The surface this binder covers on a hydrogenase maturation protease from the Parcubacteria group combines a helix, bearing leucines and basic side chains, with neighbouring loops rich in polar and acidic residues. The binder is a helical miniprotein of 89 residues. All structures and effects described here come from computer prediction, and none has been confirmed by experiment.

Target sequence: MDILVFGNTVYEPDSLPLKVLPDLRRQLPGNRFLTLDPNEEWDISGDLIVIDTVINLSEPTIFKSLNAFQTSPRCSTHDFDALAQLRLLDKLGRIGRVTVIGLPPQMSEAAASDFIATVLAEL

Starting binder: HLSPEERREAIERLLEEFRELLREFKENYNRLMESEDREEEQRLVRRMRELGRRMREVERQLAALGFDIFAERDFGGVRTFFRIARILQ

Computed backbone of the complex, before any changes:
Amino acid sequence: MDILVFGNTVYEPDSLPLKVLPDLRRQLPGNRFLTLDPNEEWDISGDLIVIDTVINLSEPTIFKSLNAFQTSPRCSTHDFDALAQLRLLDKLGRIGRVTVIGLPPQMSEAAASDFIATVLAEL
Amino acid sequence: HLSPEERREAIERLLEEFRELLREFKENYNRLMESEDREEEQRLVRRMRELGRRMREVERQLAALGFDIFAERDFGGVRTFFRIARILQ
């Protein structure tokens, strides 16, 4: 499973997805965890999981499509570049189903790691 | 070999053109994301390819005159639209 981990922008108020990434790689070695730069060519296809911090969340939330994620209340302009590319790839049929795991910024690293591992085990 | 005044004027002209190209590119991107009509989508993609080519050409001309559009705050996110244009190729 290709899993895109976002949160590496200059203005990201929290880098929680990146902080838990080493533990996720250790727990779930059968998955390809990617930290993609919006300015680079992305070699992705098929179904995707996206992990991102969503500033306006009070609890972790699963969005079952890019459209569901895009229309939710959120305030991160730093995610626009990545989302614009994913929406285009989705519109062109170059990727499959996208599931977004949204993390509230105040969530502890341990809780975030456990939540993500549980969600991925159920997919 | 342009005078300083001529270089400044050429840069200003190119920036005006770039702003118009980018504005239209963004409008077409938004229309594309909202469209449910395959013929409309194909027309939008074709137009965006044209706009992307012209934006790259204008960027090259600006760079040749010493203007780095990627360093300008007024063009925040412009790399993303160049990337989108490349995806459409």
């Amino acid at each position: 499973m290709d899993i895109l981990v976002f949160g590496n922008t200059v203005y990201e108020p929290d880098s929680l997805p990146l902080k838990v990434l080493p533990d996720l790689r250790r727990q779930l070695p059968g998955n390809r965890f990617l930290t993609l730069d919006p300015n680079e060519e992305w070699d992705i296809s098929g179904d995707l999981i996206v992990i991102d911090t969503v500033i306006n969340l009070s609890e972790p939330t699963i969005f079952k499509s890019l459209n569901a994620f895009q229309t939710s209340p959120r305030c991160s302009t730093h995610d626009f570049d990545a989302l614009a590319q994913l929406r285009l790839l989705d519109k062109l049929g170059r990727i499959g189903r996208v599931t977004v795991i949204g993390l509230p910024p105040q969530m502890s690293e341990a809780a975030a790691s456990d939540f993500i591992a549980t969600v991925l085990a159920e997919l | 070999h342009l005078s300083p005044e001529e270089r400044r004027e050429a840069i200003e002209r190119l920036l005006e053109e770039f702003r118009e190209l980018l504005r239209e590119f963004k409008e077409n991107y938004n229309r594309l994301m909202e469209s449910e009509d395959r013929e409309e989508e194909q027309r939008l993609v074709r137009r965006m390819r044209e706009l992307g080519r012209r934006m790259r050409e204008v960027e090259r001309q600006l760079a040749a005159l010493g203007f780095d559009i990627f360093a300008e705050r007024d063009f925040g996110g412009v790399r993303t639209f160049f990337r989108i244009a490349r995806i459409l190729q």

At the outset, the binder's first helix meets target Ala84, Arg87, Leu88 and Lys91, and its second forms a salt bridge with that lysine. Its third helix runs from target Glu40 and Glu41 to Leu92 and Arg94. Each round is compared with the working design, the best so far.

## Round 1: binder positions 83 and 88

With p.Arg83Thr/p.Leu88Ala, predicted affinity is far lower. In the starting design's third helix, Arg83 hydrogen-bonds to the backbone of target Glu40, and Leu88 rests against target Leu88 and Leu92. The variant cannot be placed on the target with confidence. Shortening the leucine plausibly removes hydrophobic support, but either substitution could be responsible.

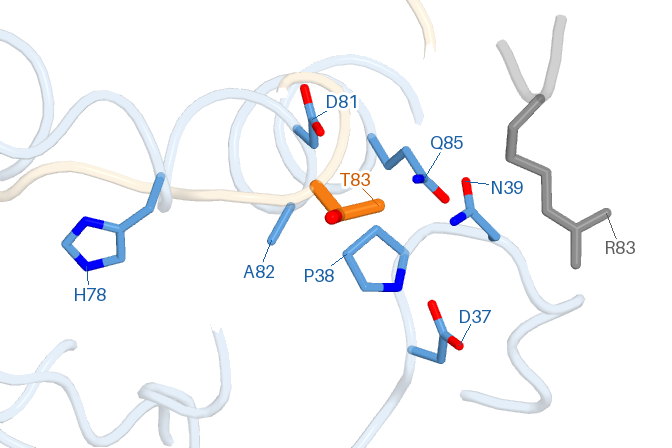
The p.Arg83Thr variant is laid onto the earlier pose near target Asn39 and Gln85, with the old side chain gray, the new one orange and target residues blue. In every panel, a dashed line is a polar contact in that particular model; a bond that most other predictions lack is treated as absent in the text.

## Round 2: binder position 84

The substitution p.Ile84Tyr is disfavored by the calculation. Both side chains touch target Leu88 from the third helix. Although new contacts appear elsewhere, binder Tyr29 loses its packing on target Ala84, and binder Thr80 its hydrogen bond to target Asp81. The large ring may unsettle the surrounding fit.

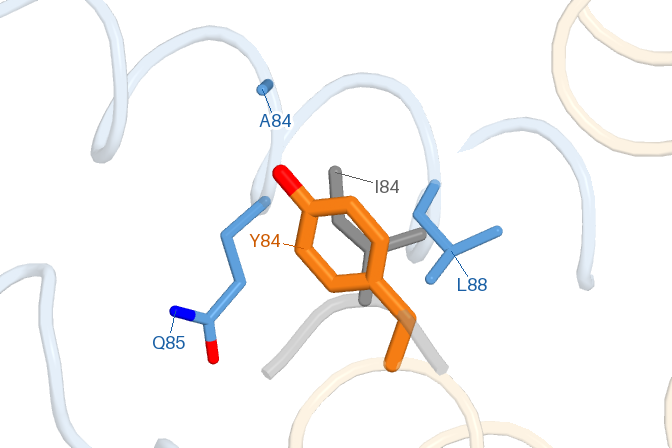
Binder p.Ile84Tyr is shown with target Ala84, Gln85 and Leu88.

## Round 3: binder position 83

Computed binding goes up with p.Arg83Val. Valine gives up the arginine's hydrogen bond to the target Glu40 backbone and lies against target Asn39, Glu40 and Glu41, while binder Ile87 also reaches target Glu41. Even beside acidic residues, compact packing appears to be worth more here than a long, positively charged side chain. This variant becomes the working design.

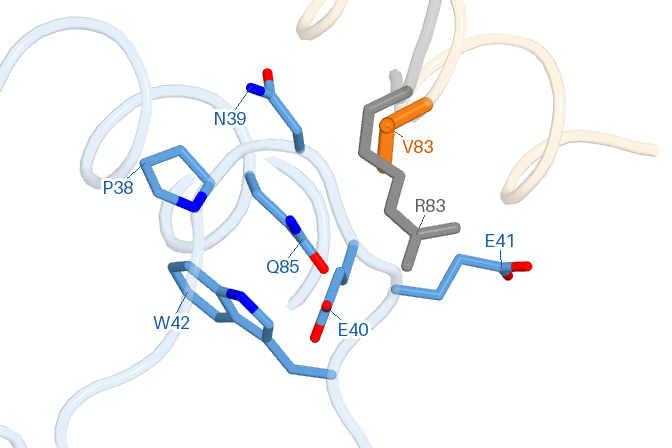
Binder p.Arg83Val is shown with target Asn39, Glu40, Glu41 and Gln85.

## Round 4: binder positions 29 and 32

The variant p.Tyr29Glu/p.Leu32Phe, altered in the first helix, is predicted to bind more weakly. Tyrosine packs against target Ala84 and hydrogen-bonds to its backbone, whereas glutamate finds no lasting partner. Phe32 keeps the leucine's contacts with target Lys91 and adds target Leu88 and Leu92, but binder Leu88 loses touch with target Leu88. Either the missing tyrosine or crowding by phenylalanine could explain the result.

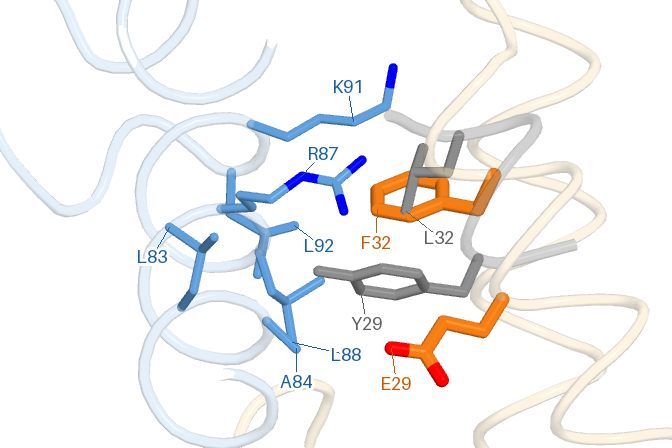
Binder p.Tyr29Glu/p.Leu32Phe is shown with target Ala84, Leu88, Lys91 and Leu92.

## Round 5: binder position 33

After p.Met33Asp, computed binding goes down sharply. Methionine extends from the first helix across target Arg87, Leu88 and Lys91. Aspartate makes only a salt bridge with Arg87, and the bridge between binder Arg86 and target Glu41 disappears. Arginine and lysine have long hydrocarbon stems, and an ion pair seems a poor substitute for nonpolar contact in this spot.

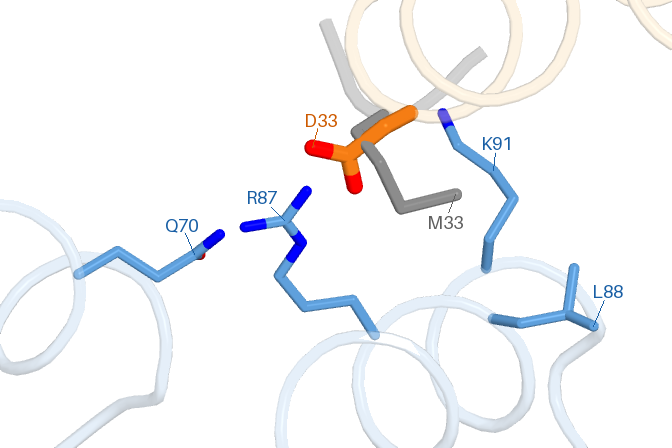
Binder p.Met33Asp is shown with target Arg87, Leu88 and Lys91.

## Round 6: binder positions 81 and 84

Predicted affinity is higher for p.Phe81Ala/p.Ile84Leu. In the third helix, Phe81 only grazes target Phe80, while alanine sits against it. Position 84 shifts from target Ala84 and Leu88 to Phe80, Gln85 and Leu88. Binder Phe25, Lys26 and Tyr29 also close on target Phe80, suggesting that the pair makes room for this ring between the binder's helices. Their individual shares are unknown, and both join the working design.

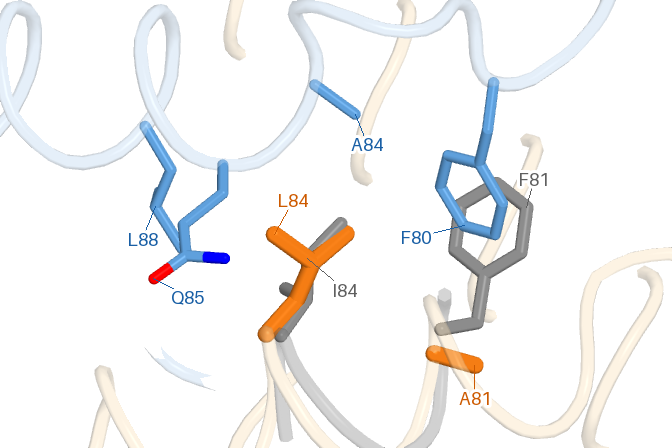
Binder p.Phe81Ala/p.Ile84Leu is shown with target Phe80, Ala84, Gln85 and Leu88.

## Round 7: binder position 26

The charge reversal p.Lys26Glu lowers predicted affinity. Like lysine, glutamate touches target Phe80 from the first helix, but it brings a negative charge close to target Asp79. Repulsion is the likely cost, and binder Val83 also loses contact with target Gln85.

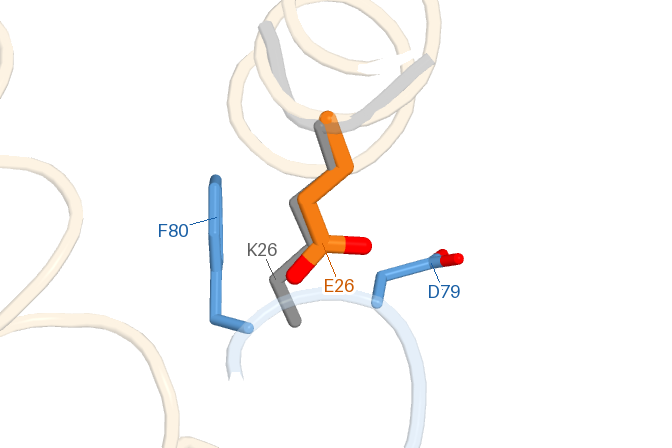
Binder p.Lys26Glu is shown with target Asp79 and Phe80.

## Round 8: binder positions 30 and 33

Computed binding is essentially unchanged by p.Asn30Asp/p.Met33Leu. Asn30 hydrogen-bonds to the backbone of target Thr77, a residue that aspartate merely brushes. Leu33 retains target Arg87 and Lys91 but no longer reaches target Leu88. Unless the substitutions offset each other, neither lost contact seems essential. The working design stays as it is.

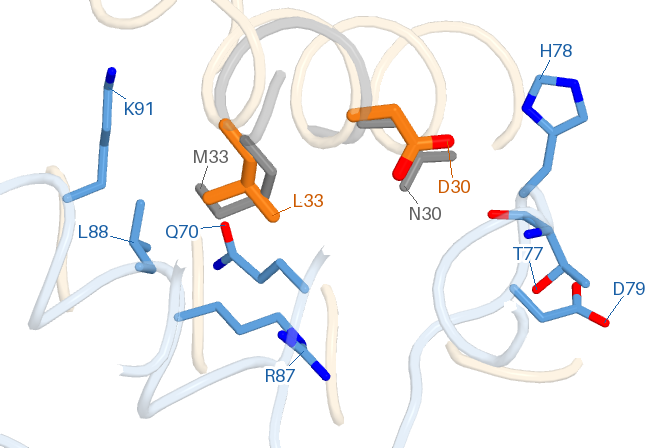
Binder p.Asn30Asp/p.Met33Leu is shown with target Thr77, Arg87, Leu88 and Lys91.

## Round 9: binder positions 34 and 88

The calculation strongly disfavors p.Glu34Ala/p.Leu88Arg, and yields no reliable arrangement of the complex. Glu34, in the first helix, has no persistent target contact to lose, so suspicion falls on position 88. A charged arginine would be poorly matched to target Leu88 and Leu92, although it is not tested alone.

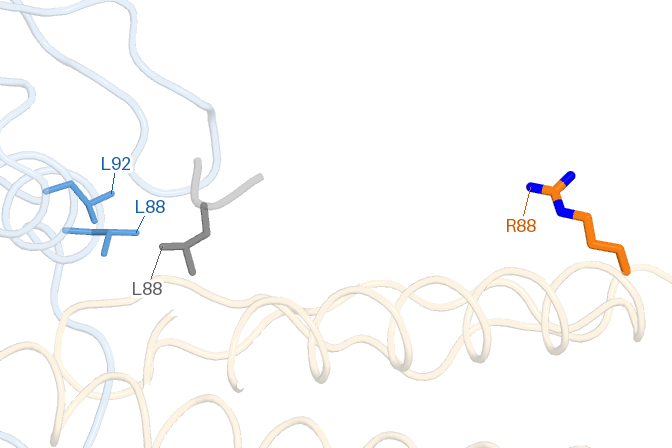
The p.Leu88Arg variant is laid onto the earlier pose beside target Leu88 and Leu92.

## Round 10: binder positions 30 and 77

Predicted affinity is lower with p.Asn30Gln/p.Gly77Trp. Glutamine loses the hydrogen bond to target Thr77. In a binder loop, tryptophan packs on target Phe80 where glycine hardly touches it, but binder Phe25, Lys26 and Tyr29 all lose that ring. Since round 8 tolerates the missing hydrogen bond, disrupted packing around target Phe80 is the likelier cause.

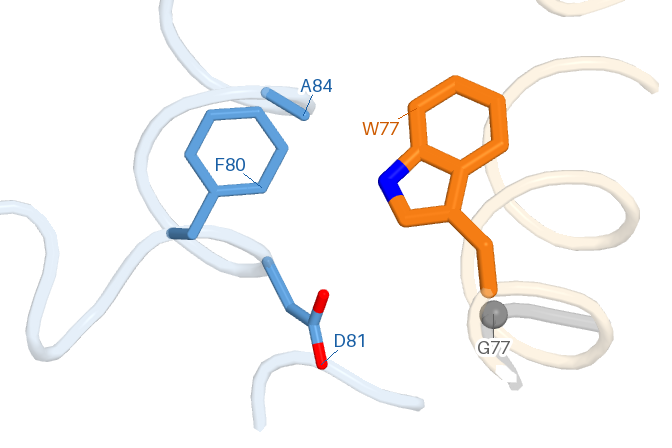
Binder p.Gly77Trp is shown with target Phe80, Asp81 and Ala84.

## Round 11: binder position 33

With p.Met33Ile, predicted affinity stays about level. Isoleucine keeps contact with target Arg87 while giving up Leu88 and Lys91. Set beside the aspartate and leucine variants, this suggests that nonpolar character matters more than the methionine's full reach. The working design retains methionine.

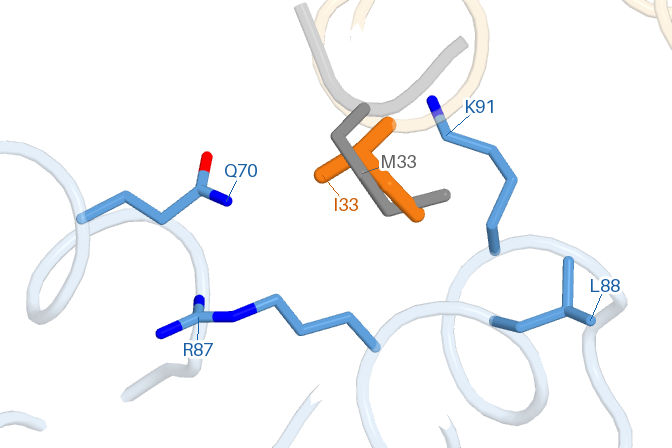
Binder p.Met33Ile is shown with target Arg87, Leu88 and Lys91.

## Round 12: binder position 87

Computed binding goes down with p.Ile87Phe. Both residues pack from the third helix against target Glu41, Gln85, Leu88 and Leu89, and both hydrogen-bond through their backbone to target Arg94. These unchanged contacts do not explain the decline.

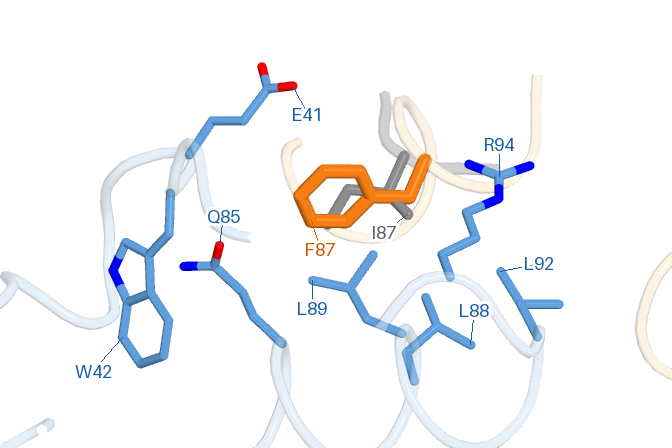
Binder p.Ile87Phe is shown with target Glu41, Gln85, Leu88, Leu89 and Arg94.

## Round 13: binder positions 79 and 86

The third-helix pair p.Arg79Ile/p.Arg86Lys is disfavored by the calculation. Isoleucine preserves the contact with target Asn39, but Lys86 only touches target Glu41, without the arginine's salt bridge. Binder Val83 and Ile87 also lose target Glu41 and Leu89, respectively. Arginine's broad charged tip may suit the bridge better, though position 79 could contribute too.

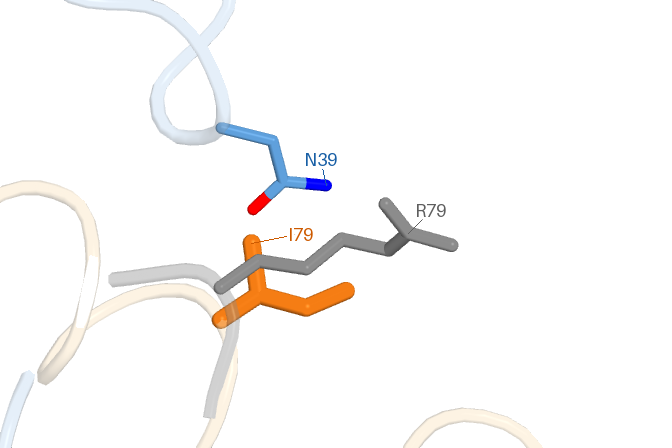
Binder p.Arg79Ile is shown with target Asn39.

## Round 14: binder positions 25 and 88

A design carrying p.Phe25Leu/p.Leu88Phe is predicted to bind much more weakly. Leu25 fails to keep the phenylalanine's contact with target Phe80. Phe88 only skims target Leu92, where leucine packs against both it and target Leu88. Separate hydrophobic patches suffer together, so the loss cannot be assigned to one substitution.

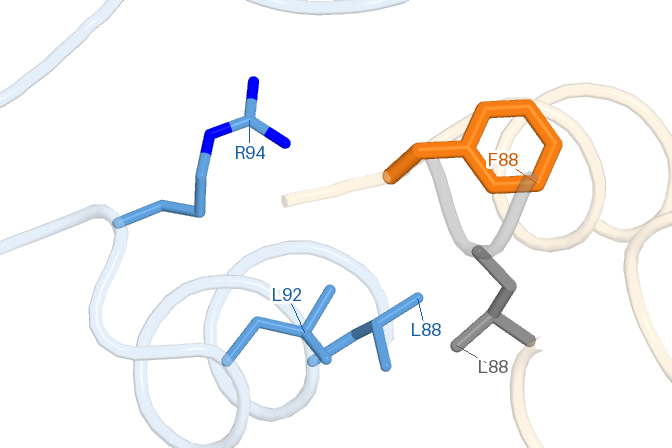
Binder p.Leu88Phe is shown with target Leu88, Leu92 and Arg94.

## Round 15: binder positions 29 and 80

For p.Tyr29Trp/p.Thr80Trp, predicted affinity is far lower. Both original residues touch target Phe80, and neither tryptophan does. Trp29 lies against target Ala84 and Leu88 without the tyrosine's hydrogen bond, while Trp80 meets target Asp81 and Ala84. Binder Phe25 and Lys26 lose target Phe80 too, suggesting that the added bulk breaks up the enclosure around it.

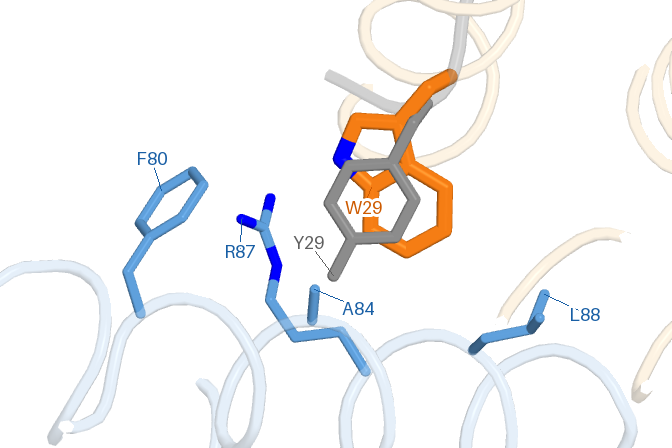
Binder p.Tyr29Trp is shown with target Phe80, Ala84, Arg87 and Leu88.

## Round 16: binder position 41

The substitution p.Glu41Met brings computed binding down. Methionine still reaches from the second helix to target Lys91, but cannot form the glutamate's salt bridge. A new hydrogen bond from the binder Met33 backbone to that lysine apparently does not make up for the lost charge pairing.

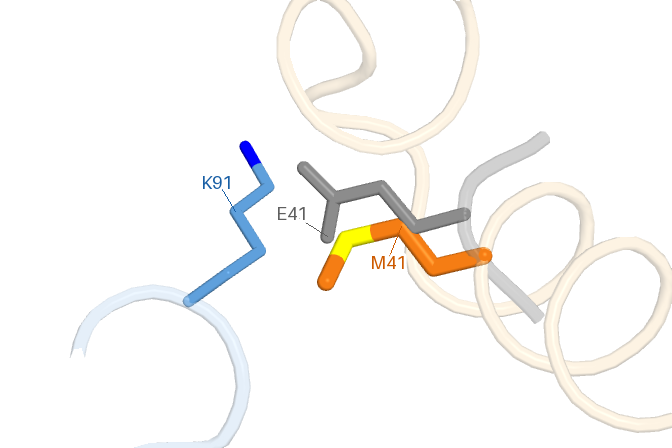
Binder p.Glu41Met is shown with target Lys91.

## Round 17: binder positions 33 and 83

With p.Met33Leu/p.Val83Thr, the binder is predicted to bind more weakly. Leu33 again loses target Leu88, and the binder Leu32 backbone loses its hydrogen bond to target Lys91. Thr83 touches target Asn39 and hydrogen-bonds to its backbone, but abandons the valine's packing on target Glu40, Glu41 and Gln85. Because Leu33 is tolerated in round 8, the polar threonine is the likelier cause.

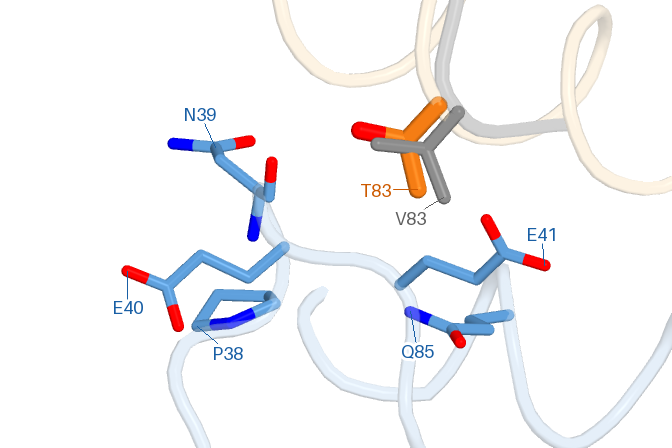
Binder p.Val83Thr is shown with target Asn39, Glu40, Glu41 and Gln85.

## The resulting design

The best design is the one from round 6, carrying p.Phe81Ala/p.Arg83Val/p.Ile84Leu. Its predicted affinity is far higher than that of the starting binder, and its interface is modelled with confidence.

Final binder: HLSPEERREAIERLLEEFRELLREFKENYNRLMESEDREEEQRLVRRMRELGRRMREVERQLAALGFDIFAERDFGGVRTAFVLARILQ

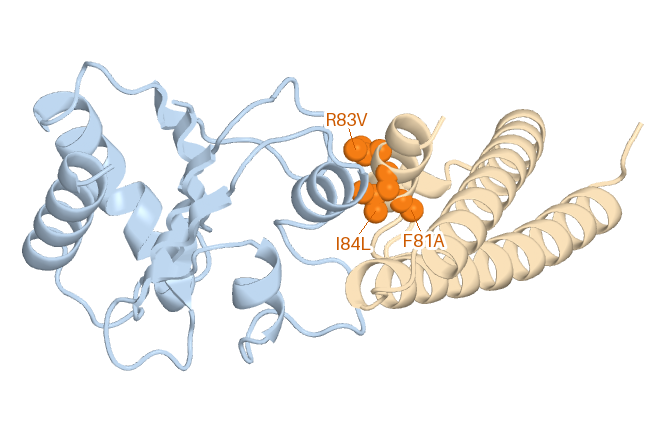
The whole final complex shows the target in pale blue and the binder in pale orange, with side chains that differ from the start as orange spheres.

## What the target asks of a binder

The predictions favor enclosing target Phe80 with binder Phe25, Lys26, Tyr29, Thr80, Ala81 and Leu84, a mixture of aromatic rings, aliphatic chains and small residues that leave room. Along the target helix, they favor isoleucine at binder position 87, leucine at 88 and a nonpolar residue at 33, where methionine, isoleucine or probably leucine will serve. Every replacement of binder Leu88 accompanies a large predicted loss, though always alongside another substitution. Against the target loop from Asn39 to Glu41, a compact valine is preferred at binder position 83.

Charge is favored in particular places: binder Glu41 opposite target Lys91 and, less certainly, binder Arg86 opposite target Glu41. The calculations argue against acidic residues at binder positions 26 and 33, tyrosine at 84, phenylalanine at 87 and, tentatively, threonine at 83 and tryptophans crowded around target Phe80. A new hydrogen bond or salt bridge is not expected to help if it costs the close packing around it.